# Designing a minibinder against YigI

The target is the bacterial medium/long-chain acyl-CoA thioesterase YigI.

Target sequence: MKTVGASIIKVSAGEVSIRFRFDPDLTQQHGYIHAGIVSTVLDSACGYAAFSLMPDDAAVLTIEFKINLLSPAQGEWFEAIGRVKKPGRNITVTEGELYAHQGDTQKMVASMVGTMMAVYDRDQIHN

Starting minibinder sequence: SAIILKVKVKKDGNKIYVYAEEFDEDGENKTPYYDSVEVDYEENDGDIIKLKFSFEKDGEYFTPDAEFDKDLSLKKIIKIAAAILALLLS

Modelled complex:
């Protein structure tokens, strides 16, 4: 019986770290995290890293990203780190890294570069 | 594609209830949501705000932790935490 793993989120200005445990429900039969999950976690870490430097009333849109799947995402727990590379009022460039942890070993299993756009709460922007 | 998150906060005594709804760029709700996430928070040692979340989804209880720099506004901290939790629950 596996306990649903605790998630640890750390946020500072321009940097977000999301830690999560291996969960068989998130994996294929081989114990690897699906590429879709990898993409979603990295996009979130980068997007919220960008938001941390935006005005409080902004929303974040991912305009584009490229993800390199460097190794099978296998481990006991994972850490997605998103960092702002270049801030801007409208456009923020971010970089992300996903690490797999097994025992004392840490391995980068994916990397990302993402372009984020601030969207402000206005009628035409909402639509 | 674009993801729009709307975050609402309700304070009741010593507890903060936070929930987030995720919408696509067409305004369609992508994920049915819990009504709220109960949050206990504390400031320790000046530099870190710690949030302890308690919520239930599909009969399971989740109690993740989050740590934030004090330089971030509480409103931003709550928005980021709620959005990441909605992601982890989806």
């Amino acid at each position: 019986m596996k306990t649903v793993g605790a998630s640890i989120i750390k946020v500072s200005a321009g940097e977000v770290s999301i830690r999560f445990r291996f969960d068989p429900d998130l994996t294929q039969q081989h114990g690897y995290i699906h590429a879709g999950i990898v993409s979603t976690v990295l996009d979130s870490a980068c997007g919220y890293a960008a938001f941390s430097l935006m005005p409080d009333d902004a929303a974040v849109l991912t305009i584009e990203f490229k993800i390199n799947l460097l190794s099978p995402a296998q481990g006991e727990w994972f850490e997605a780190i998103g960092r702002v590379k270049k801030p801007g009022r409208n456009i923020t460039v971010t970089e992300g890294e996903l690490y797999a942890h097994q025992g004392d070993t840490q391995k980068m299993v994916a990397s990302m570069v993402g372009t984020m756009m601030a969207v402000y709460d206005r009628d035409q922007i909402h639509n | 594609s674009a993801i729009i998150l709307k975050v609402k906060v309700k304070k009741d005594g010593n507890k903060i209830y936070v929930y987030a709804e995720e919408f696509d760029e067409d305004g369609e709700n992508k994920t049915p949501y819990y009504d709220s996430v109960e949050v206990d928070y504390e400031e320790n040692d000046g530099d870190i705000i710690k949030l302890k979340f308690s919520f239930e989804k599909d009969g399971e209880y989740f109690t993740p932790d989050a740590e934030f720099d004090k330089d971030l506004s509480l409103k931003k901290i709550i928005k980021i935490a709620a959005a990441i939790l909605a992601l982890l629950l989806s």

All structures and effects on binding described here are computed predictions, not laboratory measurements.

## Trial 1: positions 66 and 88

Changing A to E at position 66 and L to H at position 88 in the binder is expected to lower affinity for the target. Both edits make a nonpolar site polar, one in the binder's sixth strand and one in its helix. Neither version docks reliably, so contacts cannot explain the result. The starting design remains the baseline.

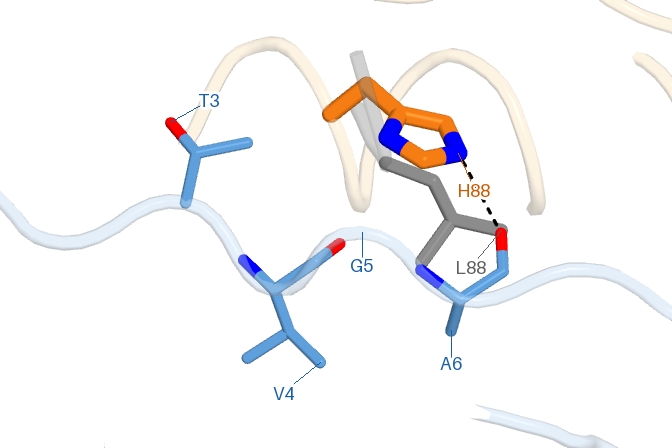
L to H at position 88 near target T3 to A6, with the old binder superimposed on the new pose, the old side chain gray, the new one orange and target residues blue. Throughout, dashed lines are the polar contacts of just the one model drawn; the text counts only contacts that most of the models share.

## Trial 2: positions 67 and 87

Binding-wise, the variant with E to R at position 67 and L to R at position 87 is predicted to be impaired. The edits reverse a charge on the binder's strand and add one to its helix. Placement on the target stays uncertain, leaving no structural explanation, and both are dropped.

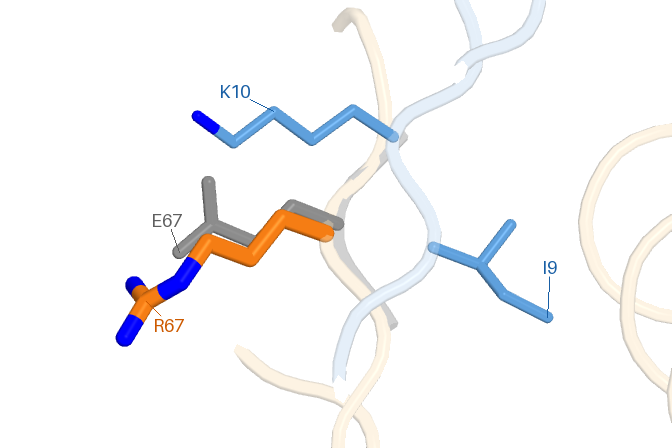
E to R at position 67, with target I9 and K10.

## Trial 3: positions 2, 66, 68 and 75

A to L at position 2, A to S at 66, F to A at 68 and K to F at 75 together give a predicted affinity loss. An aromatic ring leaves the binder's strand and another appears on its helix, but there is still no dependable complex to interpret. The baseline is unchanged.

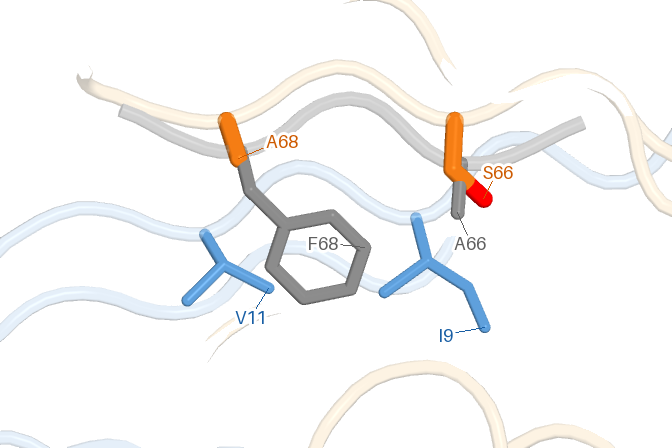
F to A at position 68 and A to S at 66, with target I9 and V11.

## Trial 4: positions 64 and 69

Under P to M at position 64 and D to S at position 69, modelled binding is greatly improved. A well-defined complex emerges. Binder M64 rests against target S7 and I9, while binder S69 forms a backbone hydrogen bond with target V11 and contacts S12. Between them, the binder's sixth strand pairs with the target strand.

Proline lacks a backbone NH and distorts strands, so removing it plausibly helps the pairing, although neither edit is tested alone. This variant becomes the baseline.

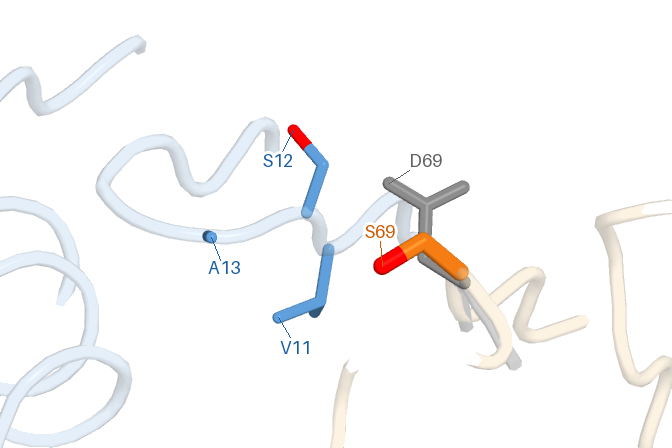
D to S at position 69, with target V11, S12 and A13.

## Trial 5: positions 64 and 87

M to N at position 64 with L to V at position 87 is expected to lower affinity sharply. In the baseline, binder M64 covers target S7 and I9, and binder L87 reaches target M1 and V41. The variant no longer docks convincingly. Both new side chains are shorter and asparagine is polar, so lost hydrophobic contact is a likely cause. Neither edit is kept.

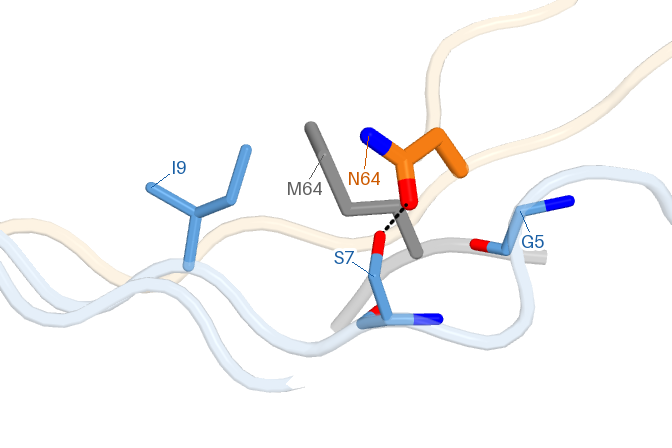
M to N at position 64, with target G5, S7 and I9.

## Trial 6: positions 79 and 88

With K to V at position 79 and L to Y at position 88, predicted binding is impaired. Binder V79 contacts target F51, as the lysine does. Binder L88 hydrogen-bonds through its backbone to target T3 and lies against T3 and I18, whereas Y88 only grazes I18. Binder T63 and M64 also lose hold of target S7, suggesting that tyrosine fits poorly and disturbs the nearby strand. The baseline stands.

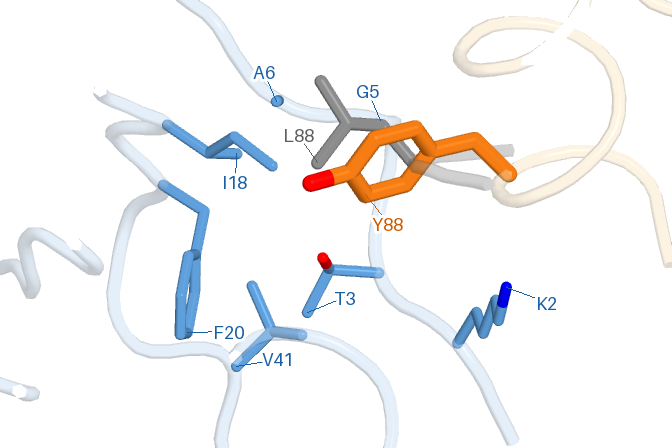
L to Y at position 88, with target residues including T3, I18 and F20.

## Trial 7: positions 25 and 88

The variant with E to T at position 25 and L to S at position 88 shows a predicted affinity loss. Binder T25 gains only a faint contact with target I125. Binder S88 gives up leucine's contacts with target T3 and I18 and merely brushes V4 and A6. The binder's strand loses contacts with target S7 and I9, though binder L72 gains one with A13. Serine is probably too small and polar here, and the edits are discarded.

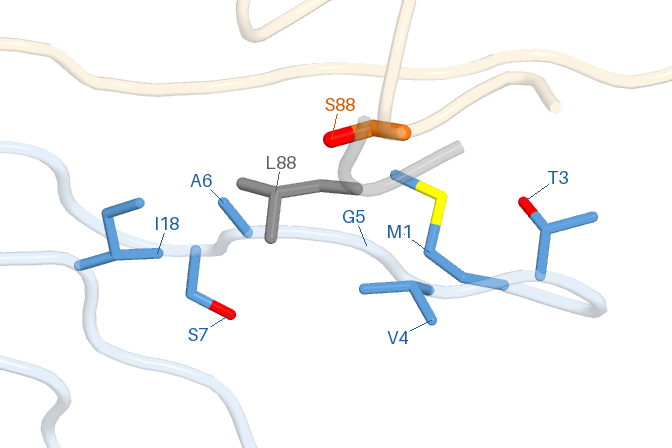
L to S at position 88, with target residues including T3, V4, A6 and I18.

## Trial 8: positions 2 and 88

Modelled binding under A to E at position 2 and L to F at position 88 is impaired. Binder E2 makes only a glancing contact with target H126. Binder F88 reaches target S7, I18 and F20, but the hydrogen bonds from binder residues 63, 88 and 90 to target S7, T3 and M1 disappear. The ring may gain its contacts at the backbone's expense. The baseline is retained.

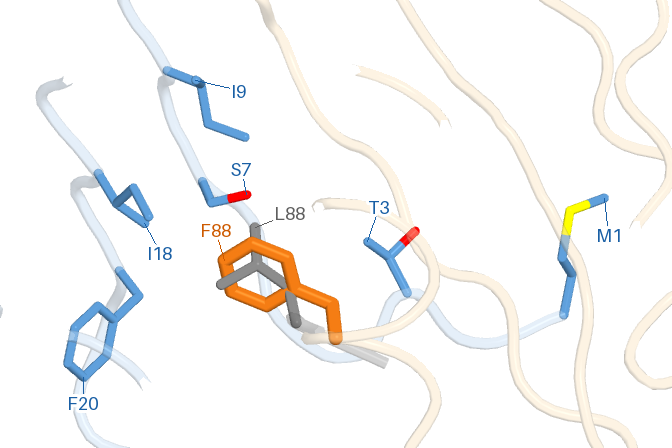
L to F at position 88, with target residues including S7, I18 and F20.

## Trial 9: positions 64 and 76

M to Y at position 64 and K to Q at position 76 are expected to lower affinity greatly. Binder K76, in the helix, lies against target F51, hydrogen-bonds to the backbone of S52 and M54, and forms a salt bridge with D56. Neutral glutamine cannot make that bridge, and tyrosine brings a rigid ring to the site over target S7 and I9. Either could explain why the docking becomes uncertain. Both are dropped.

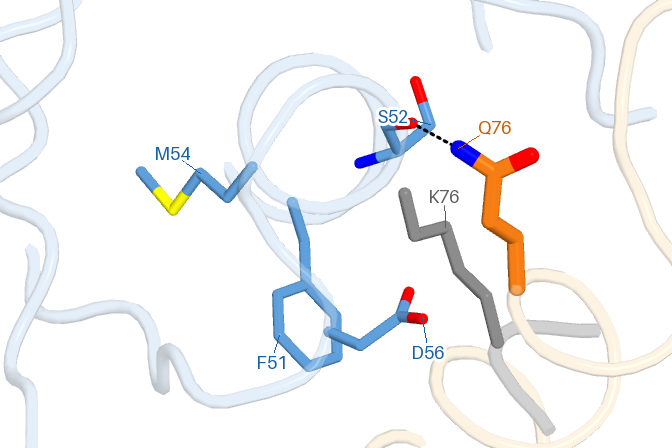
K to Q at position 76, with target F51, S52, M54 and D56.

## Trial 10: positions 65, 67, 73 and 87

Binding-wise, the variant with D to M at position 65, E to W at 67, S to Y at 73 and L to M at 87 is predicted to be severely impaired. No reliable complex remains. In the baseline, binder D65 and E67 pair with the backbone of target S7, I9 and V11, E67 lies against target K10, and binder S73 hydrogen-bonds to target D56. Large aromatics may suit these last two polar contacts poorly, but four simultaneous edits obscure the cause. None is kept.

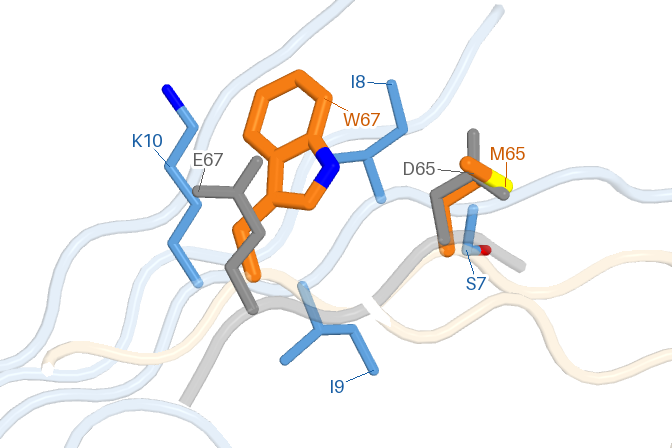
E to W at position 67 and D to M at 65, with target S7 to K10.

## Trial 11: positions 64 and 68

M to F at position 64 with F to L at position 68 gives a large predicted affinity loss. The original binder side chains cover target S7, I9 and V11, and the variant has no settled position on the target. Both replacements are hydrophobic, so shape probably matters as well as nonpolar character. The baseline stays.

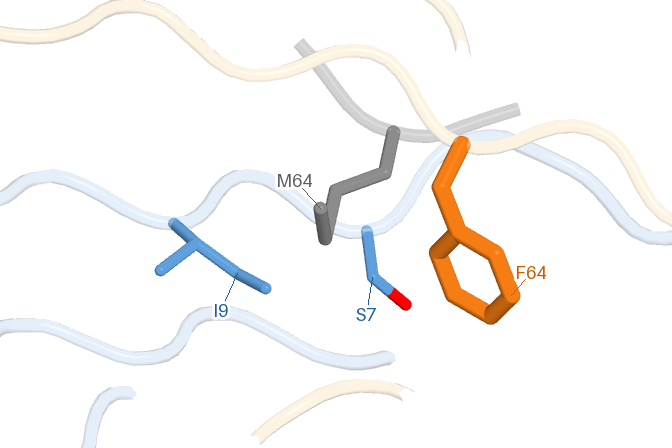
M to F at position 64, with target S7 and I9.

## Trial 12: positions 69 and 90

Under S to Y at position 69 and S to N at position 90, computed binding is strongly impaired. Binder Y69 keeps serine's backbone bond with target V11 and its contact with S12. Binder N90 loses serine's hydrogen bonds to target M1, and the backbone bonds from binder T63 and L88 to target S7 and T3 also go. The visible damage points toward position 90, without isolating it. Neither edit is carried forward.

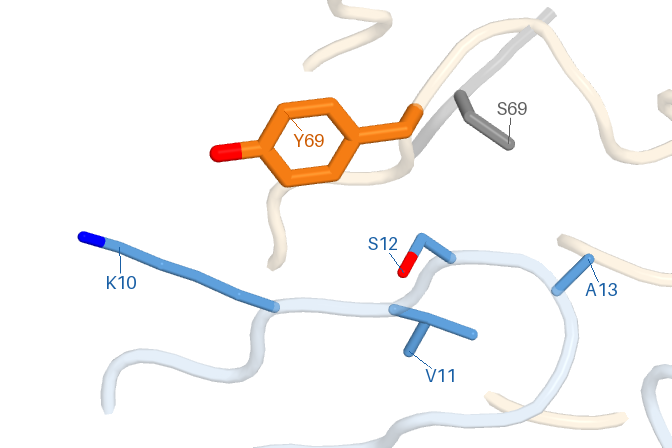
S to Y at position 69, with target K10 to A13.

## Trial 13: positions 72, 83, 87 and 88

L to V at position 72, A to M at 83, L to F at 87 and L to V at 88 are expected to lower affinity. Binder V72 trades target S52 for S12, M83 adds target F51 to its Y48 contact, and F87 moves from target M1 and V41 to T40. Binder V88 disengages, and the binder's strand loses contacts with target S7 and I9. These losses apparently outweigh new contacts with target A13 and D56. The baseline holds.

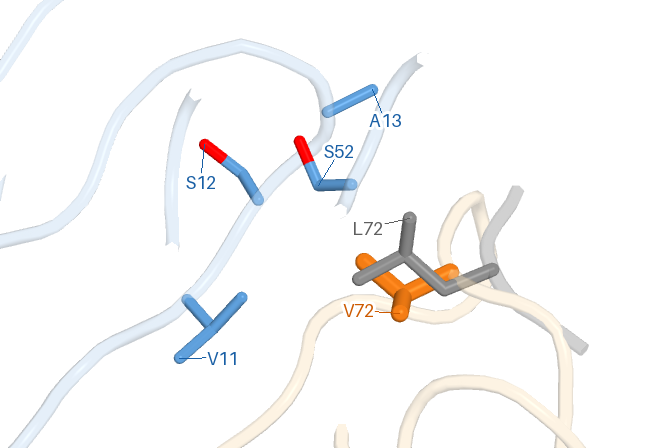
L to V at position 72, with target V11, S12, A13 and S52.

## Trial 14: positions 35, 65, 68 and 72

With D to L at position 35, D to P at 65, F to M at 68 and L to I at 72, predicted binding is badly impaired. The complex becomes uncertain. Binder D35 lies outside the interface, while F68 and L72 both contact target V11. The leading suspect is proline, which lacks the NH that binder residue 65 needs for full backbone pairing with target S7 and I9. All four edits are dropped.

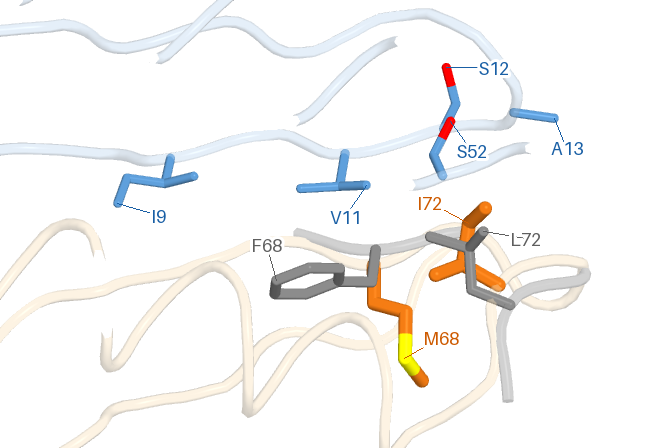
L to I at position 72 and F to M at 68, with target residues including I9, V11 and S52.

## Trial 15: positions 66 and 76

The variant with A to V at position 66 and K to E at position 76 shows a steep predicted affinity loss. Again it fails to dock reliably. Glutamate puts a negative charge where binder K76 pairs with target D56, probably turning attraction into repulsion. Valine may also crowd target I9, which binder A66 already touches. The baseline is unchanged.

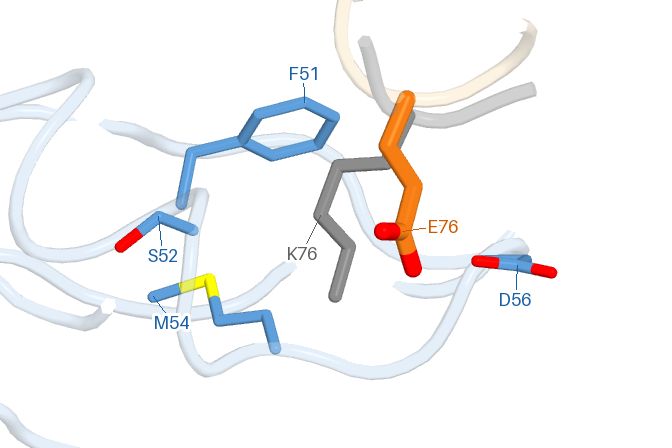
K to E at position 76, with target F51, S52, M54 and D56.

## Trial 16: positions 83 and 85

Modelled binding under A to N at position 83 and L to A at position 85 is improved. Binder N83 sits against target Y48, as alanine does, and binder position 85 has no consistent target contact before or after. The contacts do not explain the gain, though a subtle shift in the binder's helix is possible. Both edits enter the baseline.

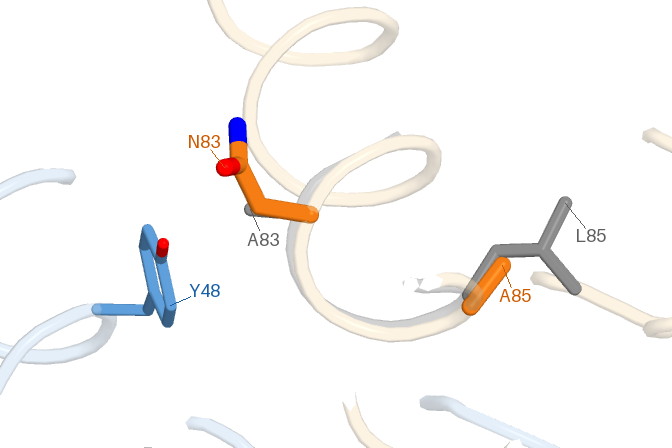
A to N at position 83 and L to A at 85, with target Y48.

## Trial 17: positions 83 and 84

N to L at position 83 and I to L at position 84 are expected to lower affinity substantially. Binder L83 still meets target Y48, and L84 still meets I9, I18 and Y48. However, binder F68, I80 and L87 lose contacts with target I9, Y48 and M1, respectively. Extra bulk at 83 or altered branching at 84 may unseat these neighbours. Neither edit is kept.

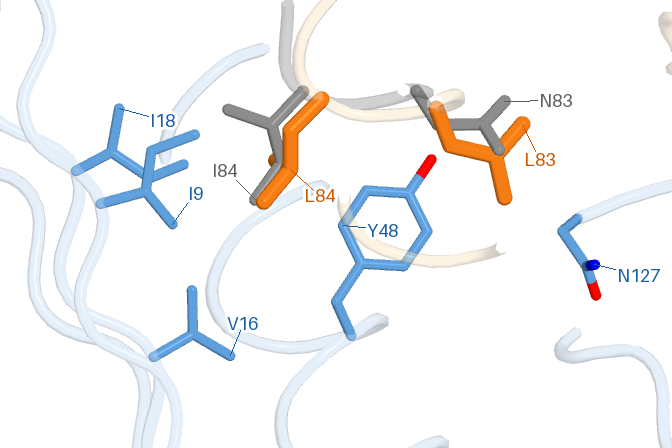
I to L at position 84 and N to L at 83, with target residues including I9, I18 and Y48.

## Trial 18: positions 65, 71, 72 and 79

Binding-wise, the variant with D to I at position 65, D to N at 71, L to I at 72 and K to L at 79 is predicted to be improved. Binder I65 keeps the backbone bonds with target S7 and I9, and isoleucine favors strands more than aspartate does. Binder N71 brushes target A13, I72 adds target S12 to its V11 contact, and L79 offers a nonpolar partner to target F51.

Elsewhere, binder K76, I77 and L87 gain contacts with target F51, V11 and T40, while binder F68, L87 and L88 lose ones with target I9, M1 and T3. No single edit can be credited, and all four join the baseline. Their success suggests that I72 is not the main problem in trial 14.

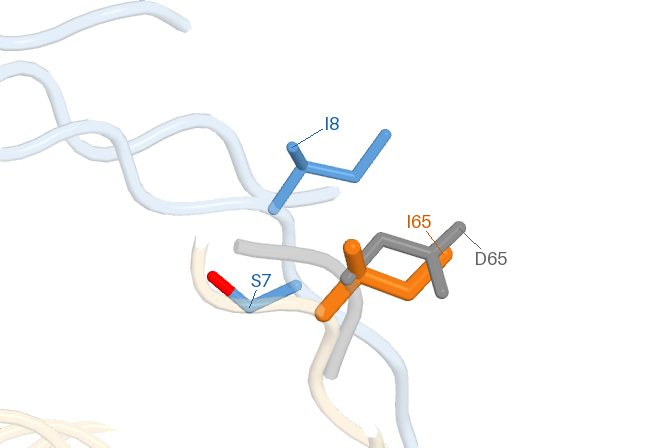
D to I at position 65, with target S7 and I8.

## Trial 19: positions 60, 71, 83 and 84

E to Q at position 60, N to Q at 71, N to H at 83 and I to Q at 84 give a large predicted affinity loss. Binder Q60 contacts target V4, and Q71 still only skims target A13. Binder H83 and Q84 both hydrogen-bond to target Y48, but Q84 loses I18, and binder F62, A66 and L87 lose target S7, I9 and T40. The new bonds probably cannot repay putting a polar group in a hydrophobic patch. The baseline stands.

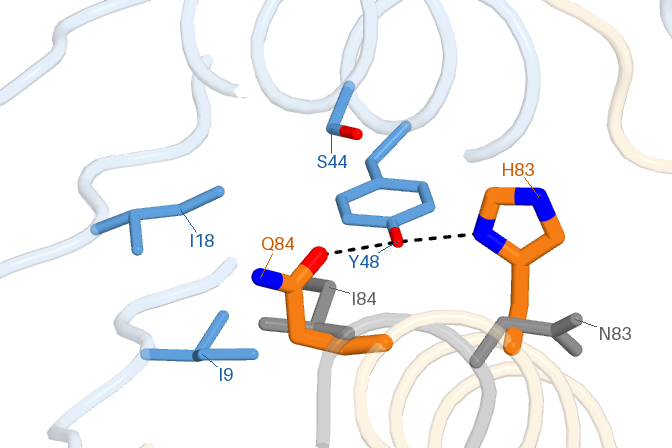
I to Q at position 84 and N to H at 83, with target I9, I18, S44 and Y48.

## What the predictions favor

The best design is the trial 18 variant, which carries the edits from trials 4, 16 and 18. It docks confidently and is predicted to bind far better than the start.

Final sequence: SAIILKVKVKKDGNKIYVYAEEFDEDGENKTPYYDSVEVDYEENDGDIIKLKFSFEKDGEYFTMIAEFSKNISLKKIILIAANIAALLLS

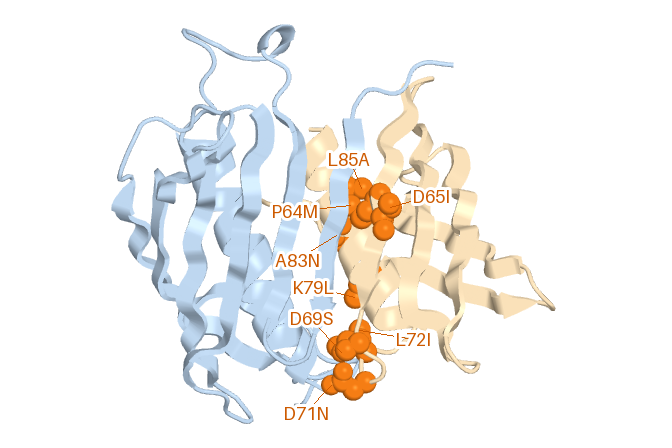
The whole final complex, with the target pale blue, the binder pale orange and side chains that differ from the start as orange spheres.

The predictions favor a proline-free strand whose backbone, at binder positions 63, 65, 67 and 69, pairs with target S7, I9 and V11. Along it, flexible M64, small A66 and aromatic F68 cover those same residues, and E67 lies beside target K10.

The binder's helix supplies hydrophobic contacts, with I77 and I80 against target V11, L79 and I80 against F51, I84 against I9, I18 and Y48, L87 against T40 and V41, and L88 against F20. Binder K76 and S73 provide a positive charge and a hydrogen bond for target D56.

The predictions argue against asparagine or aromatics at binder position 64, removing the positive charge at 76, replacing I84 or L88, and large side chains at 83. Because every trial combines edits, these preferences are inferences rather than isolated effects.